# Interface substitutions in a nanobody designed against a Salibacter cold shock domain-containing protein

Target sequence: MIGKCKKIDRESGIGYIENENGFIYGFDLDDPSNKSIKTNDTVEFDPVQIAYTNDKMATEIKVIDVES

Starting nanobody sequence: EVQLVESGGGVVQPGGSLRLSCAASGSSATIRFAAWYRQAPGKQRELVALIFKGGNTKSADSVKGRFTISRVNAKDTVYLQMNSLRPEDTALYYCYMYLRISSTRTAYWGQGTLVTVSS

The predicted pose of the binder on its target:
């Protein structure tokens, strides 16, 4: 799935990716594999629904396009 | 095969403490995130606490300040420290782990461990 990093919330330690349909996916800022992700980066990721909630996560995040 | 093995449930008086543990066995798969859920009789299963791969956590409002989720990276073990237990915390507690194995996303559930809080 493709999306854009819209927000980095350092108080919660959670970043947020928005896909083309406006859905929001959270990711952990302290995961070493996520350290390079910046606001406005375009990313490819695997979406996950958190069971018994309305919350979603992004996993396996890769920055794919830095010009926007 | 990955199996989640829960332990630490039991009977405790109000105000008491319990520590639940959950170990993933059978694989060295990487935990992407893990959680504890609970289900009281006649109610839907609910998220209690979640821990991300990087160590950040989220908790349900009903348990904030009382329950703490944690993990040990080297052992693929997740804990729930439960303090100041109340009768309404009585439930079957389930371990949940989201693991990535190869190109497939796979969620695993434990069988549940019973916590009873009564005087």
């Amino acid at each position: 799935m493709i999306g854009k990093c819209k927000k980095i919330d350092r108080e919660s330690g959670i970043g947020y990716i928005e896909n083309e349909n406006g859905f929001i996916y959270g990711f952990d800022l302290d995961d070493p594999s996520n350290k390079s992700i910046k606001t406005n980066d375009t990313v490819e990721f695997d979406p996950v629904q958190i069971a018994y909630t309305n919350d979603k996560m992004a996993t396996e995040i890769k920055v794919i396009d830095v010009e926007s | 095969e990955v199996q989640l093995v829960e332990s630490g449930g039991g009977v405790v008086q109000p105000g008491g403490s319990l520590r639940l543990s959950c170990a993933a066995s059978g694989s060295s798969a990487t935990i992407r995130f893990a959680a504890w859920y609970r289900q009281a009789p006649g109610k839907q299963r609910e998220l209690v606490a979640l821990i991300f791969k990087g160590g950040n956590t989220k908790s349900a409002d009903s348990v904030k300040g009382r329950f703490t989720i944690s993990r040990v990276n080297a052992k693929d073990t997740v804990y729930l420290q439960m303090n100041s237990l109340r009768p309404e915390d009585t439930a079957l507690y389930y371990c949940y782990m989201y693991l990535r194995i190869s190109s497939t996303r796979t969620a695993y559930w434990g069988q549940g461990t019973l916590v009873t809080v009564s005087s």

The site on the Salibacter protein combined a hydrophobic strand surface (Ile14, Val48, Ile50, Met57), a loop (Ala51, Tyr52, Thr53) and acidic patches around Asp28 and Glu60. In the starting nanobody, CDR2 faced the Asp28 patch, CDR1 and CDR3 reached Val48 and Glu60, and framework residues met the loop. Both chains are numbered sequentially, without antibody numbering conventions.

All structures and outcomes here reflect a prediction model's assessment of the interface, and none was measured in a laboratory. Each trial introduced substitutions into the running best nanobody and was compared with it.

## Trial 1: Phe33→Gly + Gly55→Ile + Tyr98→Phe

These substitutions, one in each CDR, ranked worse. Binder Phe33 and Tyr98 had packed against target Val48, with Phe33 also reaching Met57, while the Gly55 backbone hydrogen-bonded to Asp28. The variant could not be placed reliably. Removing a hydrophobic ring or crowding a glycine position could each have contributed.

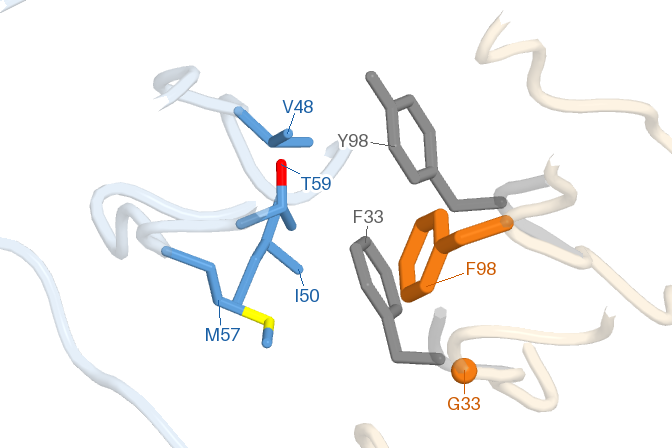
Tyr98→Phe and Phe33→Gly laid onto the earlier pose near target Val48 and Met57, with old side chains gray, new ones orange and target residues blue. The close-ups each come from a single predicted structure, whose polar contacts are dashed; the text counts only contacts that most of the models share.

## Trial 2: Arg105→His

Histidine at this CDR3 position left the ranking essentially unchanged. The arginine had only grazed target Asp46, whereas histidine packed against Glu60 and hydrogen-bonded to it. The added contact brought no clear benefit, and the starting design was retained.

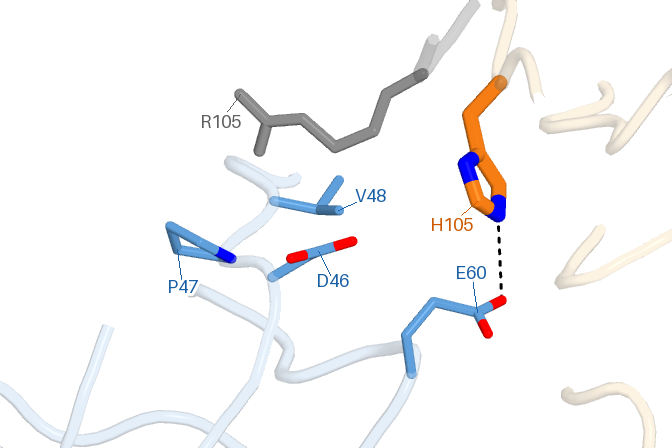
Arg105→His beside target Asp46 and Glu60.

## Trial 3: Phe52→Tyr + Gly54→Gln + Arg100→Ser

The combination gave a predicted loss. In CDR2, Phe52 had rested on target Ile14, Asp28 and Met57, and the Gly54 backbone had bonded to Asp28. CDR3 Arg100 had formed a salt bridge with Glu60, which serine cannot do. No dependable pose emerged, leaving the cause unresolved.

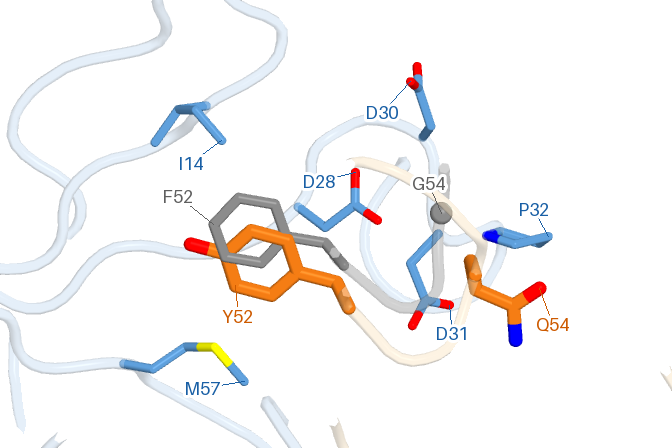
Phe52→Tyr and Gly54→Gln near target Ile14, Asp28 and Met57.

## Trial 4: Thr30→Ile + Phe33→Leu + Asn56→Ser

This set of CDR1 and CDR2 substitutions ranked worse. Binder Thr30 had no stable contact, but Phe33 had covered target Val48 and Met57, and Asn56 had hydrogen-bonded to the Gly13 backbone, Asp28 and Asp30. Smaller side chains may have fitted these sites less well, although the variant's placement was too uncertain to tell.

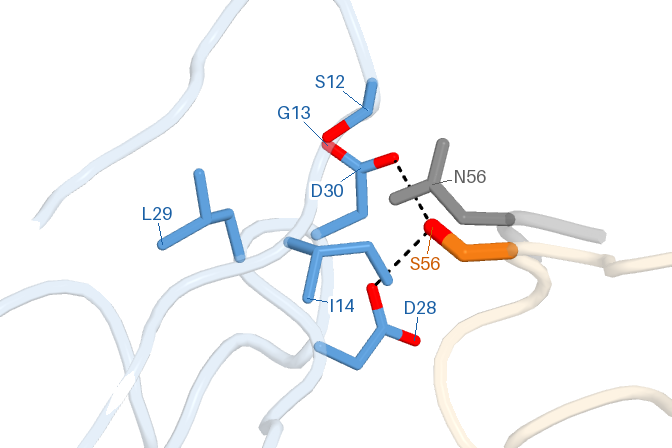
Asn56→Ser near target Gly13, Asp28 and Asp30.

## Trial 5: Arg32→Leu

Leucine at this CDR1 position produced a large predicted gain and became part of the running best. Arginine had formed a salt bridge with target Glu60; leucine instead packed against Thr59. Because binder Arg100 also paired with Glu60, the lost bridge may have been redundant. Compact nonpolar packing plausibly suited this spot better than a long, flexible, charged side chain.

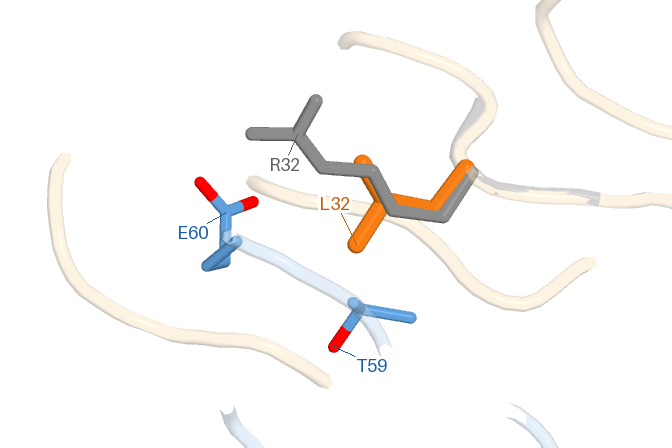
Arg32→Leu beside target Thr59 and Glu60.

## Trial 6: Phe33→Lys + Gly54→Ala + Tyr98→Phe

A large predicted loss followed these substitutions, and no credible pose was obtained. Lysine brought a charge to the CDR1 position facing hydrophobic target Val48 and Met57. Alanine added a methyl group where CDR2 approached Asp28, and phenylalanine removed a hydroxyl near Val48. Their effects could not be separated.

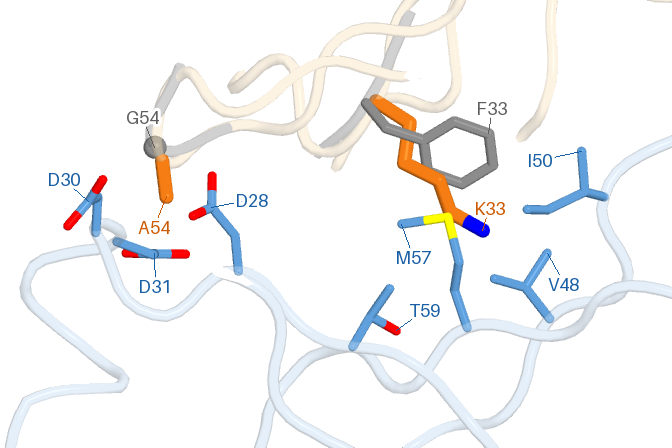
Phe33→Lys and Gly54→Ala laid onto the earlier pose near target Asp28, Val48 and Met57.

## Trial 7: Phe33→Val + Gly54→Asp + Arg100→Lys

This variant ranked far worse, with no well-defined binding orientation. Valine offered less surface to target Val48 and Met57, and lysine kept the positive charge facing Glu60 but changed its geometry. Aspartate at binder position 54 may have been repelled by target Asp28, although charge would not explain the losses with neutral replacements there.

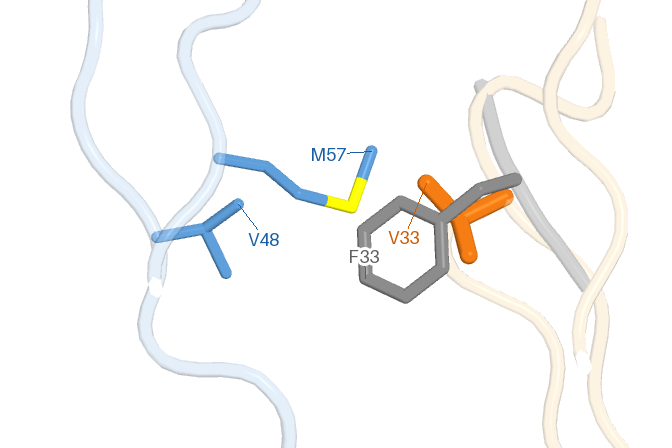
Phe33→Val laid onto the earlier pose beside target Val48 and Met57.

## Trial 8: Tyr98→Glu + Arg100→His + Arg105→Tyr

These CDR3 substitutions ranked worse. Binder Glu98 still touched target Val48, but His100 lost the Glu60 salt bridge. Arg105, which in the running best paired with Asp46, gave way to a tyrosine that packed on Thr59 and Glu60 and hydrogen-bonded to the latter. CDR1 packing shifted, and binder residues 55 and 56 lost backbone bonds to Asp28. Making CDR3 more negative probably suited this acidic surface poorly.

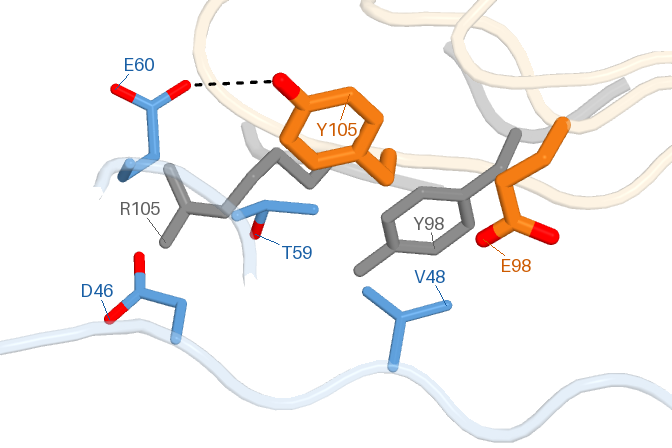
Arg105→Tyr and Tyr98→Glu near target Asp46, Val48, Thr59 and Glu60.

## Trial 9: Phe33→Tyr + Gly54→Ala + Tyr98→Arg

The predicted loss for this combination was large, and the model could not settle on a pose. Both ring positions that had packed on target Val48 became more polar, while the glycine bonded to Asp28 acquired a side chain. Either burial of polar groups or crowding could have been responsible.

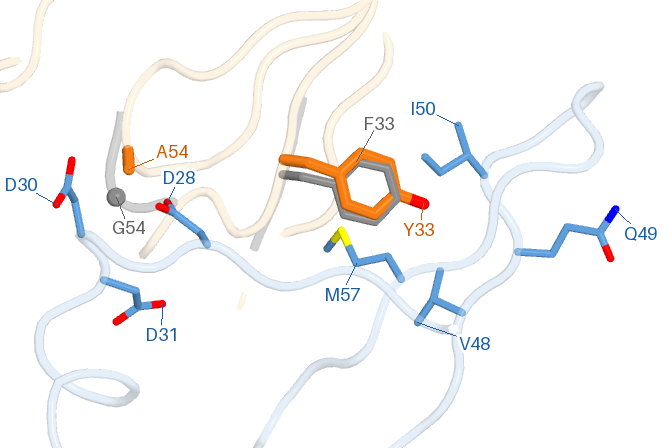
Phe33→Tyr and Gly54→Ala near target Asp28, Val48 and Met57.

## Trial 10: Phe52→Trp

Tryptophan at this CDR2 position ranked worse than phenylalanine. Both packed on target Ile14, Asp28 and Met57, so the contacts did not explain the difference. The larger ring may have fitted the same space less comfortably.

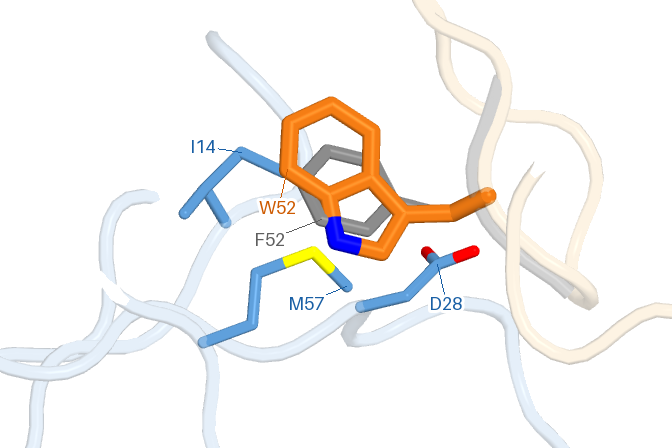
Phe52→Trp against target Ile14, Asp28 and Met57.

## Trial 11: Leu32→Pro + Asn56→Ser + Ser102→Gly

Together these substitutions ranked far worse. Binder Pro32 only brushed target Thr59. Ser56 kept hydrogen bonds to Gly13, Asp28 and Asp30 but lost asparagine's packing and its backbone bond to Asp28, while CDR3 position 102 remained out of contact. The binder also lost contacts from Phe33 to Met57 and Phe52 to Ile14, and Lys53's salt bridge to Asp31, suggesting a general loosening.

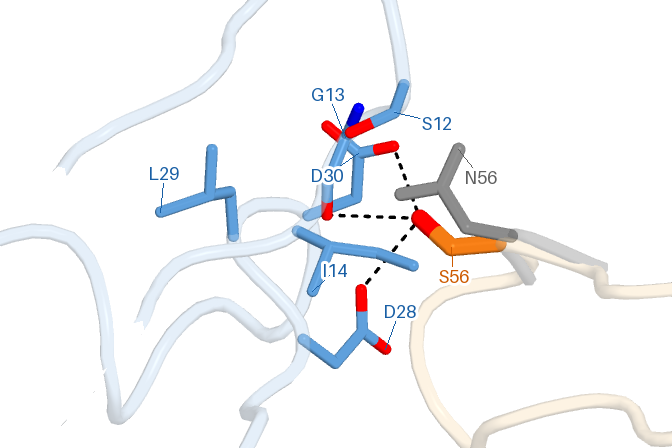
Asn56→Ser among target Gly13, Ile14, Asp28 and Asp30.

## Trial 12: Gly54→Asn + Lys58→Asp + Tyr98→Trp

The result was a large predicted loss without a trustworthy pose. The substitutions enlarged the glycine bonded to target Asp28, reversed a CDR2 charge at the fringe of Asp55, and put a bulkier ring by Val48. Crowding and repulsion were both plausible causes.

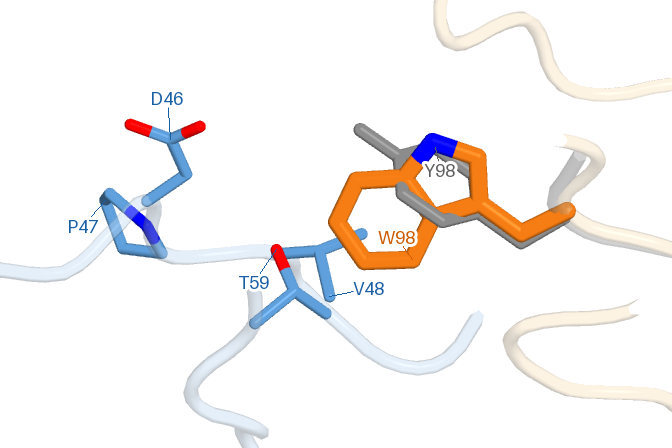
Tyr98→Trp laid onto the earlier pose near target Asp46 and Val48.

## Trial 13: Lys58→Ile

This CDR2 substitution made no appreciable difference and was not adopted. Lysine had made only glancing contact with target Asp55, and isoleucine found no stable partner, although binder Leu50 gained packing on Met57. The lysine's charge appeared dispensable.

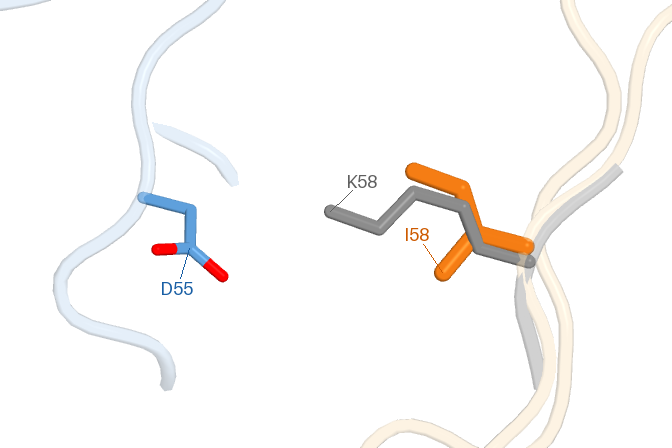
Lys58→Ile near target Asp55.

## Trial 14: Phe33→Ile + Asn56→Thr + Lys58→Ile

The combination ranked better and became the running best. Binder Ile33 retained packing on target Val48 and Met57 and added Thr59. Thr56 gave up some of asparagine's contacts, including the Gly13 hydrogen bond, but still bonded to Asp28 and Asp30 and packed on Gly13 and Ile14. Ile58 now also reached Ile14, and Tyr98 gained a hydrogen bond to Asp46.

Threonine carries a methyl group that serine lacks, which may have suited this boundary between acidic and hydrophobic residues. Since Lys58→Ile alone had been neutral, the gain probably required at least one of the other substitutions.

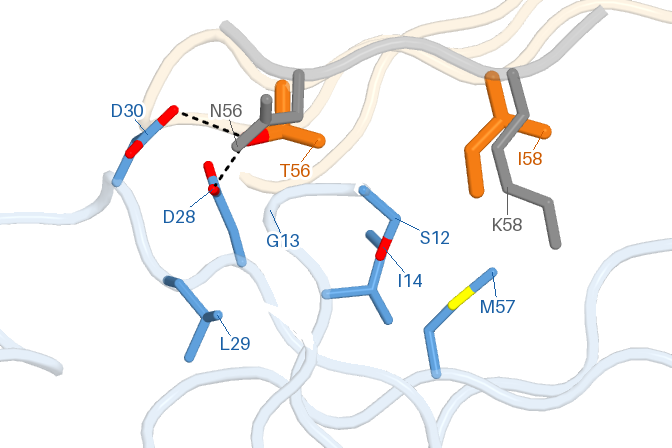
Asn56→Thr and Lys58→Ile near target Gly13, Ile14, Asp28 and Asp30.

## Trial 15: Ser103→Asp + Arg105→His + Ala107→Asp

These CDR3 substitutions ranked about level with the running best, which was retained. Binder positions 103 and 107 had no lasting target contact before or after. His105 kept the packing on target Asp46 and Glu60 but exchanged arginine's salt bridges for a hydrogen bond to Glu60, suggesting that those bridges were not essential.

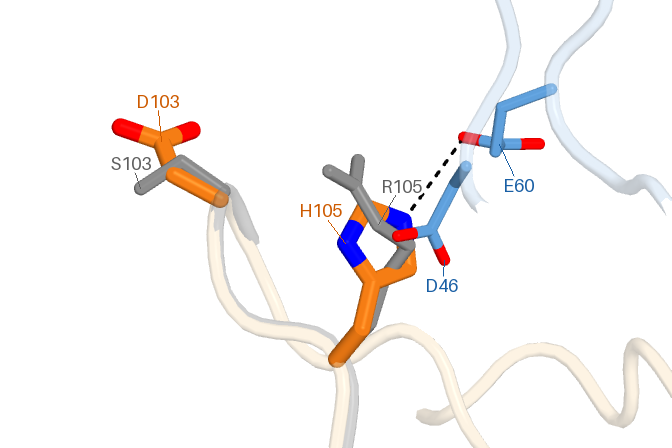
Arg105→His and Ser103→Asp with target Asp46 and Glu60.

## Trial 16: Leu50→Arg + Gly54→Ala + Arg105→Thr

This variant ranked far worse. In CDR2, binder residue 50 left target Ile50 to pair with Asp55 and pack on Met57, and Ala54 touched Asp31 in place of glycine's backbone bond to Asp28. Thr105 lost contact altogether. Binder Ile33 came away from Val48 and Thr59, while framework Tyr37 traded its bond to Ala51 for contacts with Ile50, Thr53 and Asp55. The new interactions apparently did not compensate for the displaced ones.

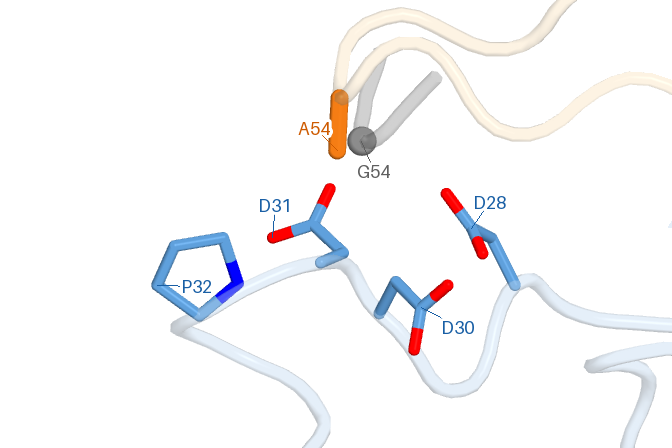
Gly54→Ala near target Asp28, Asp30 and Asp31.

## Trial 17: Phe52→Leu + Ile58→Leu + Tyr98→His

A predicted loss accompanied these substitutions. Neither new CDR2 leucine reached target Ile14, and His98 kept Val48 but lost tyrosine's contacts with Asp46. Binder Leu50 and Thr56 also lost packing, on Ile50 and Gly13 respectively. New contacts from Lys53 to Asp31 and the Thr56 backbone to Asp28 seemingly could not offset the thinner hydrophobic coverage.

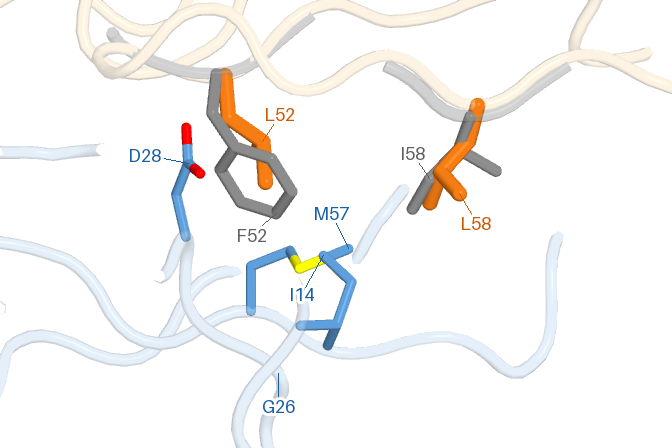
Phe52→Leu and Ile58→Leu near target Ile14, Asp28 and Met57.

## Trial 18: Leu99→Val + Arg105→His + Ala107→Asp

This CDR3 combination gave a predicted gain and was carried forward. His105 again packed on target Asp46 and Glu60 and hydrogen-bonded to Glu60 in place of arginine's salt bridges. Binder positions 99 and 107 stayed out of steady contact. The variant differed from trial 15 only in having Val99 and retaining Ser103, so the contacts did not explain its advantage; an indirect effect on loop shape was possible.

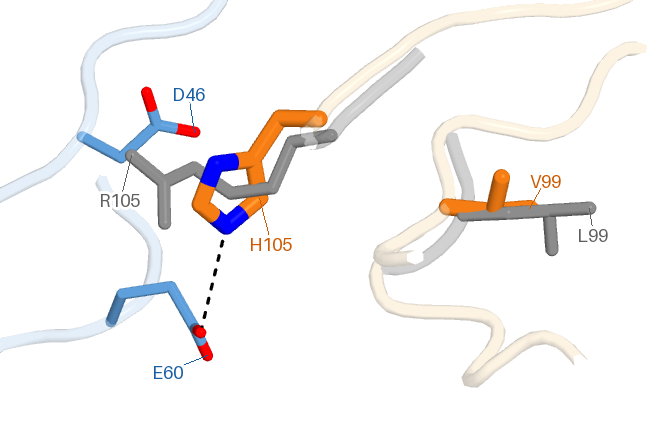
Arg105→His and Leu99→Val with target Asp46 and Glu60.

## Final design

The trial 18 variant was the overall best, ranking far better than the start with a confidently predicted interface. It carried Arg32→Leu + Phe33→Ile + Asn56→Thr + Lys58→Ile + Leu99→Val + Arg105→His + Ala107→Asp.

Final nanobody sequence: EVQLVESGGGVVQPGGSLRLSCAASGSSATILIAAWYRQAPGKQRELVALIFKGGTTISADSVKGRFTISRVNAKDTVYLQMNSLRPEDTALYYCYMYVRISSTHTDYWGQGTLVTVSS

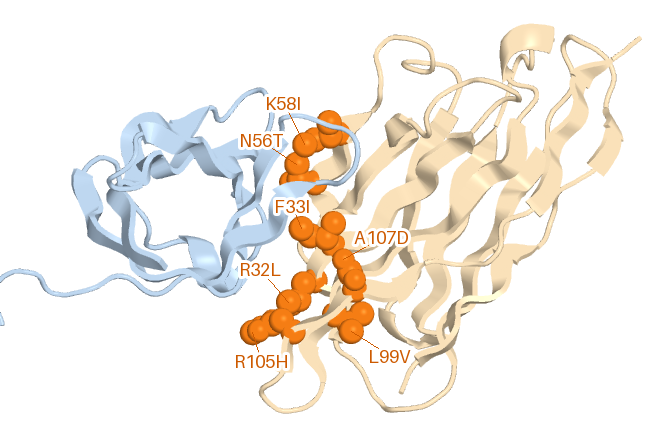
The final complex, with the target pale blue, the binder pale orange and side chains differing from the start as orange spheres.

## What the predictions favored at this site

The predictions favored closely fitted hydrophobic side chains over the target's strands: binder Leu32 on Thr59, Ile33 on Val48 and Met57, Leu50 on Ile50, and Phe52 and Ile58 on Ile14. Only Leu32 showed a gain in isolation. Framework Tyr37, Arg45, Leu47 and Trp109 held the target loop from Ala51 to Thr53 but were never varied.

The acidic patches were best met by well-placed polar groups. Around target Asp28, Asp30 and Asp31, these were the backbones of binder Gly54 and Gly55, the small hydroxyl-bearing Thr56 and the positive Lys53. Around Asp46 and Glu60, they were Tyr98, whose ring also covered Val48, the salt-bridging Arg100 and the hydrogen-bonding His105. Salt bridges from positions 32 and 105 appeared expendable.

The predictions disfavored tryptophan at binder position 52. Every variant that replaced Gly54, Gly55, Tyr98 or Arg100, or put a charge at position 33 or 50, also ranked worse. Those substitutions always came with others, so they argue for caution without establishing individual causes.